Biochemist: The target is the Stage 0 sporulation protein A homolog from Eubacteriales: MRILIAEDDLANAKFLSKYLGKFGEVVVTKDGIEAVDAFVNALEYGEPFELCCLDIMMPKIDGYKALSSIRSAERKHGVSRMLRTKVIMTSALDEASFDSSVASDDYDDYICKPIDIMKFNEILKNLDII

The starting nanobody is: QLQLVESGGGLVQAGGSMRLSCAASGSISTAVMGWHRQAPGKQRELVAAIIGIYTYYDDSVKGRFTISRDNTKNTVYLQMNSLKVEDTAVYYCARGKFGRGGRWAYWGQGTQVTVSS

A model of the two together, with the target as the first chain:
Amino acid sequence: MRILIAEDDLANAKFLSKYLGKFGEVVVTKDGIEAVDAFVNALEYGEPFELCCLDIMMPKIDGYKALSSIRSAERKHGVSRMLRTKVIMTSALDEASFDSSVASDDYDDYICKPIDIMKFNEILKNLDII
Amino acid sequence: QLQLVESGGGLVQAGGSMRLSCAASGSISTAVMGWHRQAPGKQRELVAAIIGIYTYYDDSVKGRFTISRDNTKNTVYLQMNSLKVEDTAVYYCARGKFGRGGRWAYWGQGTQVTVSS
């Protein structure tokens, strides 16, 4: 299983990388341009990610723009909604602000920072990652 | 192997405009493409990038430079307006290939842009 982490905070990136590294190969990126680049190259080489943890607040382009670009790339490669990468958005702000954006968004779930391991495991189980 | 060839550089007066072109030997339609520049004695820096339908610009060029892509010609452009002396640099086209020896793995040879006062 290949896992993409897009996180500009070093401590959160290390935590996610160490934890998710038990389930597969982890690729870490620090801004939205890097995240999209890693994702589209993985698609092009036929080695797509199964999971992406995508920070909303990233330098250069934010997580929402990165997500939109990722989903566009999947559609251009003929990836069905059933086979698309599972995307968990991470946020430093509360769920109320996040939920008020109203989206039938391209993400599969979200979690607030600091990341609670028990809640994260529940999300991963619900998405059939673990 | 992907080849990138920049063109369109030269000498221009401050306040002038110039368009750079980057011709690719293969498809770039899904790639992250960027323009970088290296001024004398400085490190190479990302100036602009095109990511799907979104663009990124360094603060020093925002509002003056425009990146675009023509997928039918496999070409990336950098339109540079209101040029300043500090824009003097060698400009490089690059394609992203994250995961192997760096983020930007394919580079052109560069084209010189010189802005005179």

Structural biologist: All structures and binding outcomes here are computed predictions, not experimental measurements.

Biochemist: Numbering each chain sequentially, what happens with the binder substitutions Y56L and F98T?

Structural biologist: Y56, in the CDR2 loop, rests against target I33 and K60. F98, in CDR3, lies across target V27, T29, E34, D37 and A38, with a backbone hydrogen bond to D37. The variant shows a large predicted loss against the starting design, our reference. It has no reliable placement on the target. Smaller side chains may leave both patches poorly covered, but their effects cannot be separated.

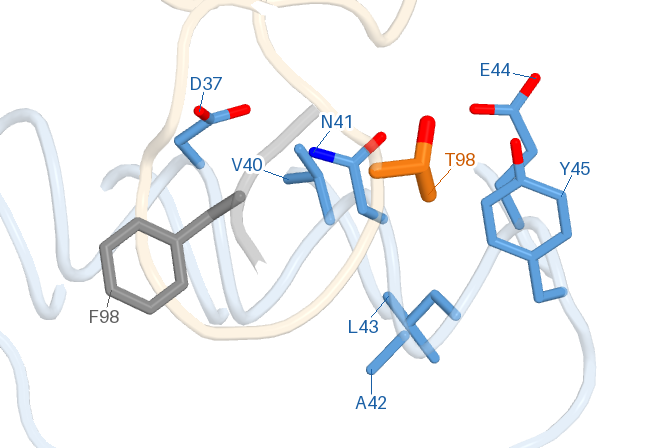
F98T overlaid on the reference pose, with the old side chain gray, the new one orange and target residues, including D37, N41 and Y45, blue. The close-ups each come from a single predicted structure, whose polar contacts are dashed; the text follows the consensus of the predictions, so the two can differ.

Biochemist: What about V32R, in CDR1?

Structural biologist: V32 sits against target V36 and D37. Arginine brings a large predicted loss, and the binding mode becomes uncertain. Although it could in principle pair with D37, it is probably too long for a space that accommodates valine.

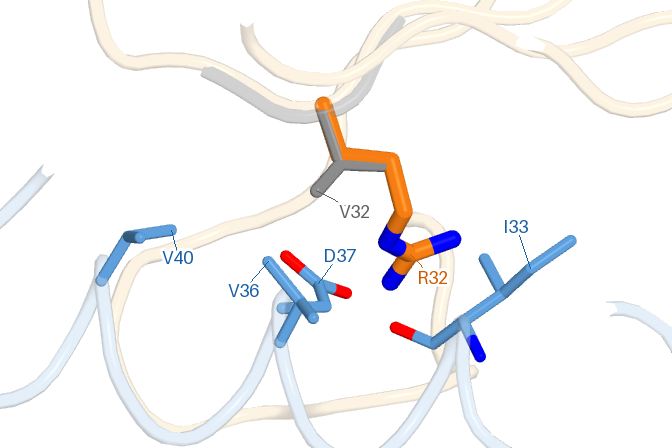
V32R overlaid on the reference pose, beside target I33, V36, D37 and V40.

Biochemist: How does K97R fare, in CDR3?

Structural biologist: K97 makes a backbone hydrogen bond to target D37, and both touches and hydrogen-bonds to target Y45. The result is a predicted loss, with no dependable pose. The positive charge is preserved, so arginine's broader tip may fit less well in this version of the loop.

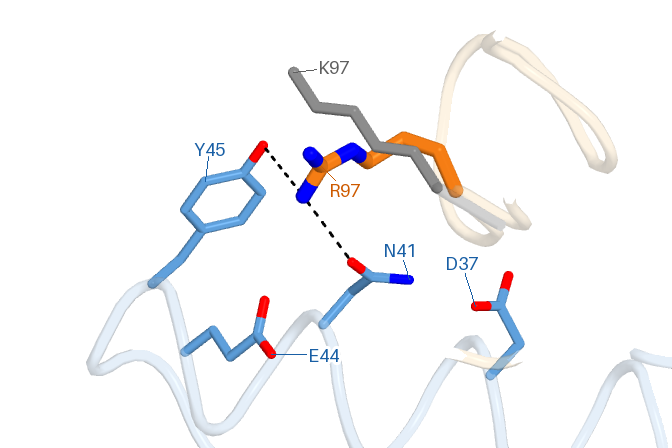
K97R with target D37, N41, E44 and Y45.

Biochemist: Suppose CDR2 takes I51N and Y54H together.

Structural biologist: I51 meets a hydrophobic cluster of target I33, V36 and I61, while Y54 lies along target K65 and S68. The predicted loss is large, and the nanobody has no settled position. Burying asparagine's polar amide among those hydrocarbons is plausibly costly, and histidine offers less surface than tyrosine. Either or both could be responsible.

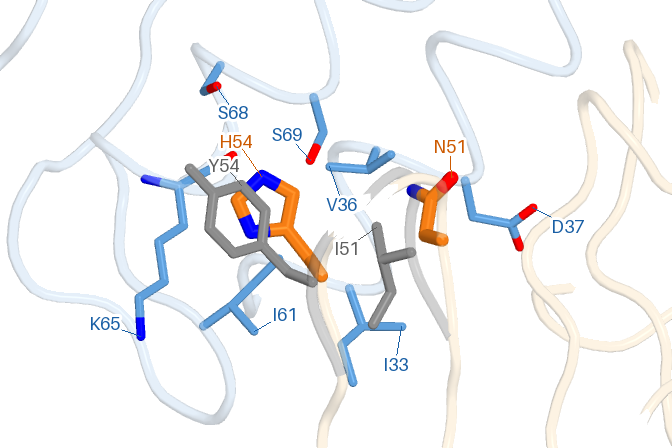
I51N and Y54H overlaid on the reference pose, near target I33, V36, I61, K65 and S68.

Biochemist: And S29G with Y56R?

Structural biologist: S29, in CDR1, only grazes target K76, whereas Y56 leans on target I33 and K60. This pair gives a large predicted loss. There is no trustworthy pose to inspect, but arginine would bring positive charge near K60, and glycine might loosen CDR1.

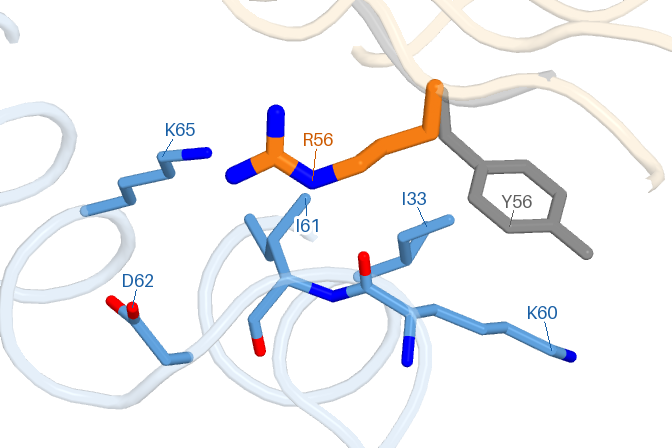
Y56R overlaid on the reference pose, near target I33, K60 and D62.

Biochemist: What does Y56S do alongside K97R?

Structural biologist: Y56 covers target I33 and K60, and K97 engages target D37 and Y45. A large predicted loss follows, leaving the placement unresolved. Since K97R alone costs less, trimming the ring at position 56 to a serine probably adds to the damage.

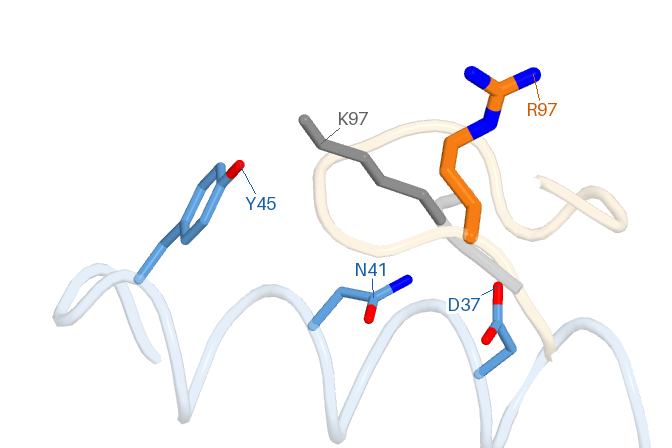
K97R with target D37, N41 and Y45.

Biochemist: How about T30D and F98Y?

Structural biologist: T30, in CDR1, touches target H77, and F98 occupies the patch around target V27, T29 and A38. Together the substitutions produce a large predicted loss, without a credible pose. The added hydroxyl may crowd that patch, or aspartate may suit the H77 contact less well than threonine does.

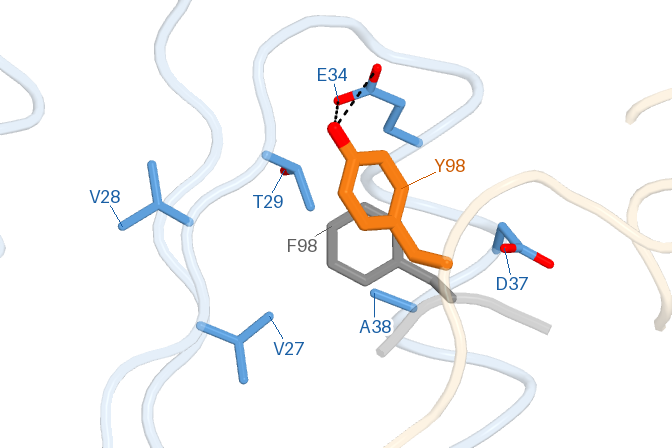
F98Y with target V27, T29, E34, D37 and A38.

Biochemist: What comes of pairing Y56R with Y106A?

Structural biologist: Y56 contacts target I33 and K60, while Y106, in CDR3, just brushes target Y45. The predicted loss is again large, and the new contacts cannot be read reliably. Position 56 is the likelier cause given its closer contact, though Y106 might help support its loop.

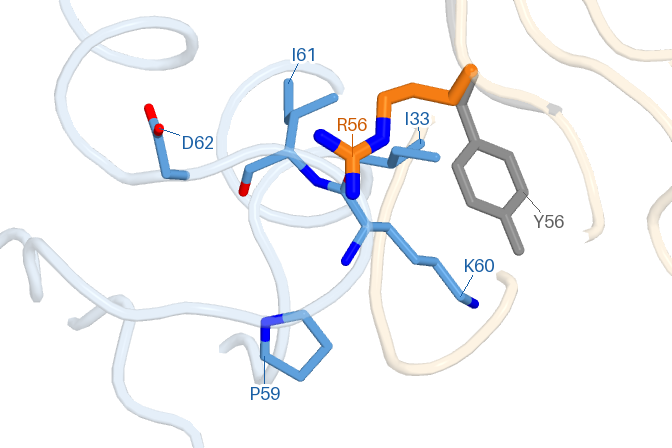
Y56R overlaid on the reference pose, near target I33, P59 and K60.

Biochemist: And F98E with R103H, both in CDR3?

Structural biologist: F98 spans the patch that includes target E34 and D37, and R103 rests on target I33 and E34. This variant suffers a large predicted loss and finds no clear binding position. Charge offers a plausible reason: glutamate puts an acid beside two others, while histidine removes most of a nearby positive charge.

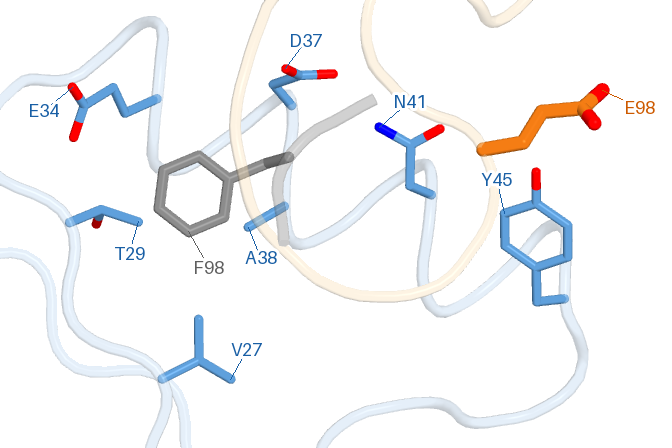
F98E overlaid on the reference pose, near target V27, T29, E34 and D37.

Biochemist: What happens with G99L and W104Y?

Structural biologist: Neither of the original CDR3 residues keeps a consistent contact with the target. The pair yields a predicted gain and becomes the reference. Neither new residue has a lasting contact either, so direct interactions do not explain it. Replacing a flexible glycine might restrict the loop's shape, but the change of ring at position 104 could matter as much.

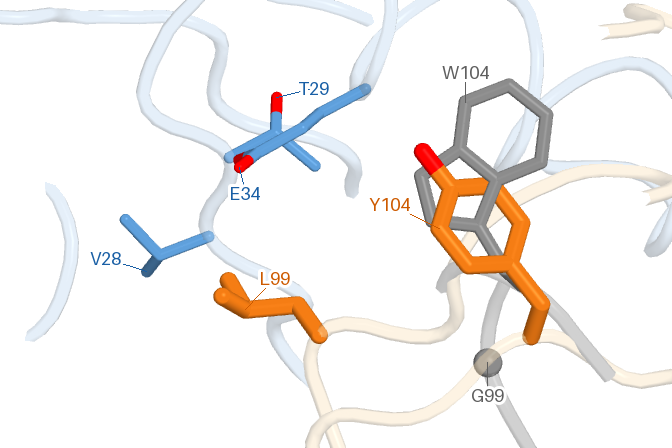
G99L and W104Y near target V28, T29 and E34, with the old binder overlaid on the new pose.

Biochemist: From that reference, what do Y56R and R100Y do?

Structural biologist: Y56 still lies against target I33 and K60, and R100, in CDR3, has no regular partner on the target. The outcome is a large predicted loss with an uncertain pose. Every variant carrying Y56R shares that result, which suggests arginine is unwelcome near K60, although it never appears alone.

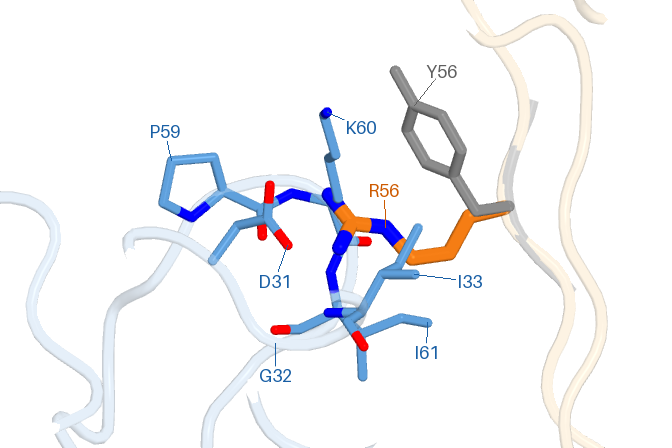
Y56R overlaid on the reference pose, near target D31, I33 and K60.

Biochemist: What about Y56L with F98I?

Structural biologist: Y56 has the same partners, but in this reference F98 only skims target D37 and N41. A large loss is predicted, and no convincing arrangement emerges. Both replacements are hydrophobic, so I infer that a flat ring, or its size, matters at one or both positions.

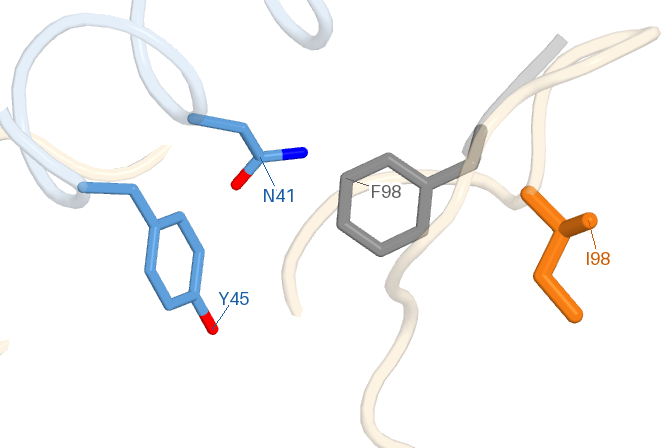
F98I with target N41 and Y45.

Biochemist: How does S29D fare on its own?

Structural biologist: S29 makes only glancing contact with target K76. Aspartate delivers a predicted gain and is carried forward in the reference. It now presses against K76 and forms a salt bridge, which likely explains the benefit. CDR3 adjusts too: binder L99 meets target Y45, and binder R100 pairs with target E47 while approaching the like charge of target R2.

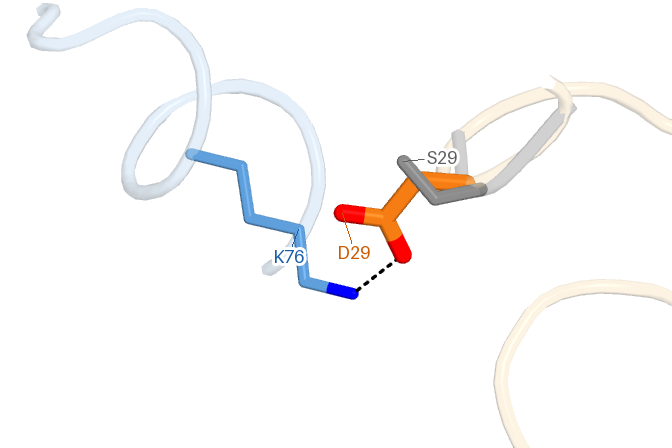
S29D with target K76.

Biochemist: And I51V combined with K97R?

Structural biologist: I51 touches target I33, V36 and I61, and K97 has its backbone hydrogen bond to target D37. The combination is a predicted gain, so both substitutions enter the reference. V51 keeps I33 and V36, gives up I61 and adds a backbone hydrogen bond to target S69. R97 retains the D37 bond, and binder T30 reaches target A73.

The smaller valine may let the backbone settle closer, but neither substitution can take sole credit. K97R alone gives a predicted loss in the starting design, so its effect may depend on its surroundings. Here the lysine already lacks its Y45 contacts, perhaps leaving less to lose.

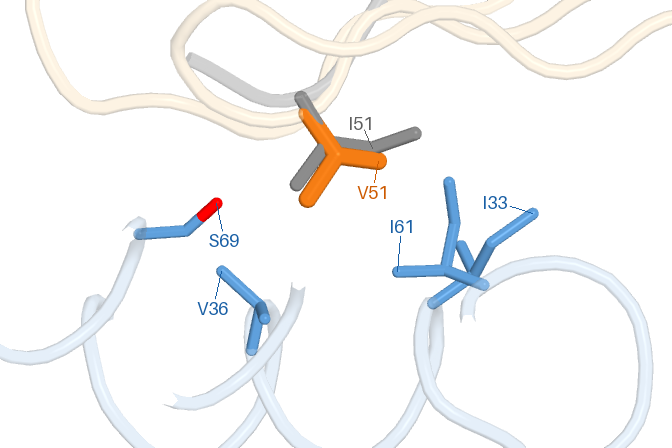
I51V with target I33, V36, I61 and S69.

Biochemist: What follows from Y56F and L99F?

Structural biologist: Y56 sits on target I33 and K60, and L99 on target Y45. Predicted binding is essentially unchanged, and the reference stays. F56 keeps both contacts, suggesting that the hydroxyl is dispensable.

CDR3 rearranges, however. F99 takes the target's V27, T29, E34, D37 and A38 patch and a backbone bond to D37, while binder F98 meets target I33 and binder R103 hydrogen-bonds to target Y45. Hydrogen bonds from binder Y54, G96 and R97 disappear, possibly cancelling what the new contacts add.

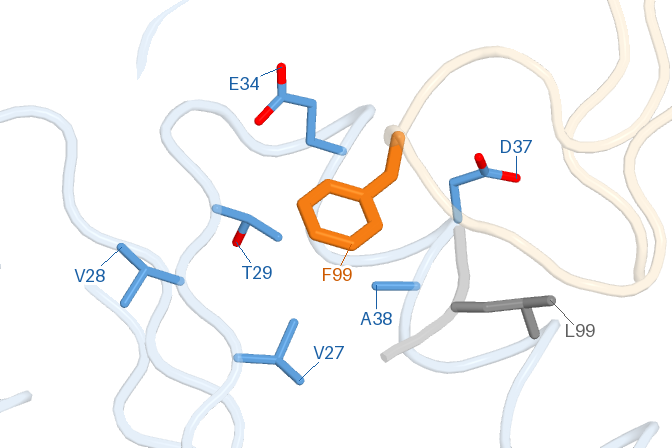
L99F near target V27, T29, E34, D37 and A38, with the old binder overlaid on the new pose.

Biochemist: How about V51I with A105G?

Structural biologist: V51 contacts target I33 and V36 and bonds through its backbone to target S69. A105, in CDR3, has no persistent contact. The prediction comes out about level, so neither substitution is kept. I51 holds I33 and V36 without the S69 bond, and G105 grazes target Y45.

Binder F98 trades target V27 for I33, binder L99 picks up target E34 and a backbone bond to D37, and binder Y54 and R97 lose their hydrogen bonds. These exchanges may balance, which cautions against treating valine as essential at position 51.

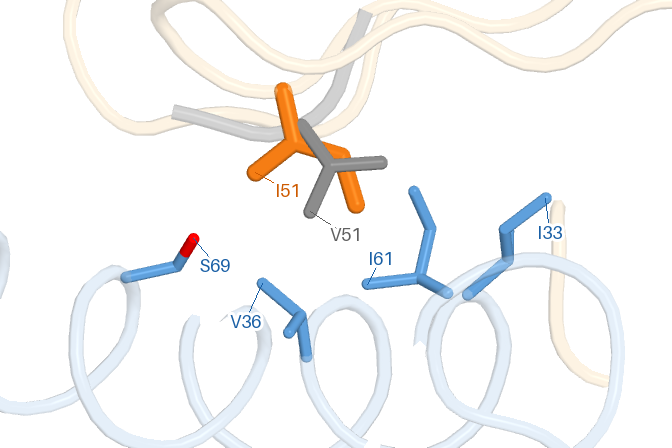
V51I with target I33, V36, I61 and S69.

Biochemist: Which design comes out best overall?

Structural biologist: The one carrying S29D, I51V, K97R, G99L and W104Y, which shows a large predicted gain over the start and a confidently modelled interface. Its sequence is: QLQLVESGGGLVQAGGSMRLSCAASGSIDTAVMGWHRQAPGKQRELVAAIVGIYTYYDDSVKGRFTISRDNTKNTVYLQMNSLKVEDTAVYYCARGRFLRGGRYAYWGQGTQVTVSS

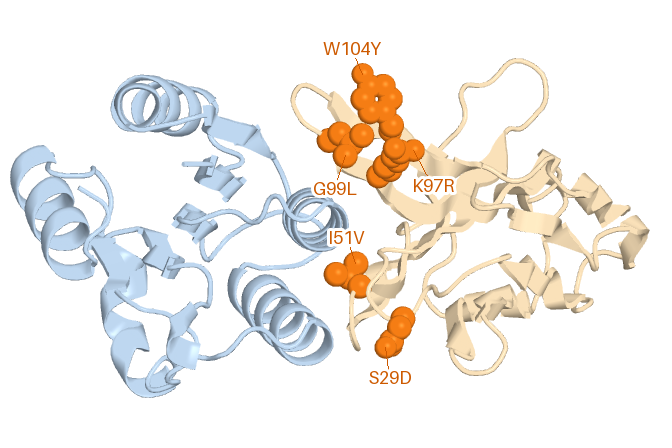
The whole final complex, with the target pale blue, the binder pale orange and side chains that differ from the start as orange spheres.

Biochemist: So what does this target want from a binder?

Structural biologist: The predictions favor compact hydrophobic side chains at binder positions 32 and 51, around target V36. They favor an aromatic ring at position 56, against target I33 and K60, and a CDR3 phenylalanine, F98 in the best design, on the patch around target V27, T29 and A38. Binder Y54 and L99 add packing against target K65 and Y45, respectively, while the backbone of binder residues 96 to 98 hydrogen-bonds to target N41 and D37.

Complementary charges surround this core. An aspartate at binder position 29, facing target K76, has the clearest support, and binder R95, R100 and R103 pair with target E44, E25 and E34, respectively.

The predictions argue against arginine at position 32. With less certainty, because those substitutions come in pairs, they also argue against asparagine at 51, losing the ring at 56, and replacing F98 with a smaller, acidic or hydroxyl-bearing side chain.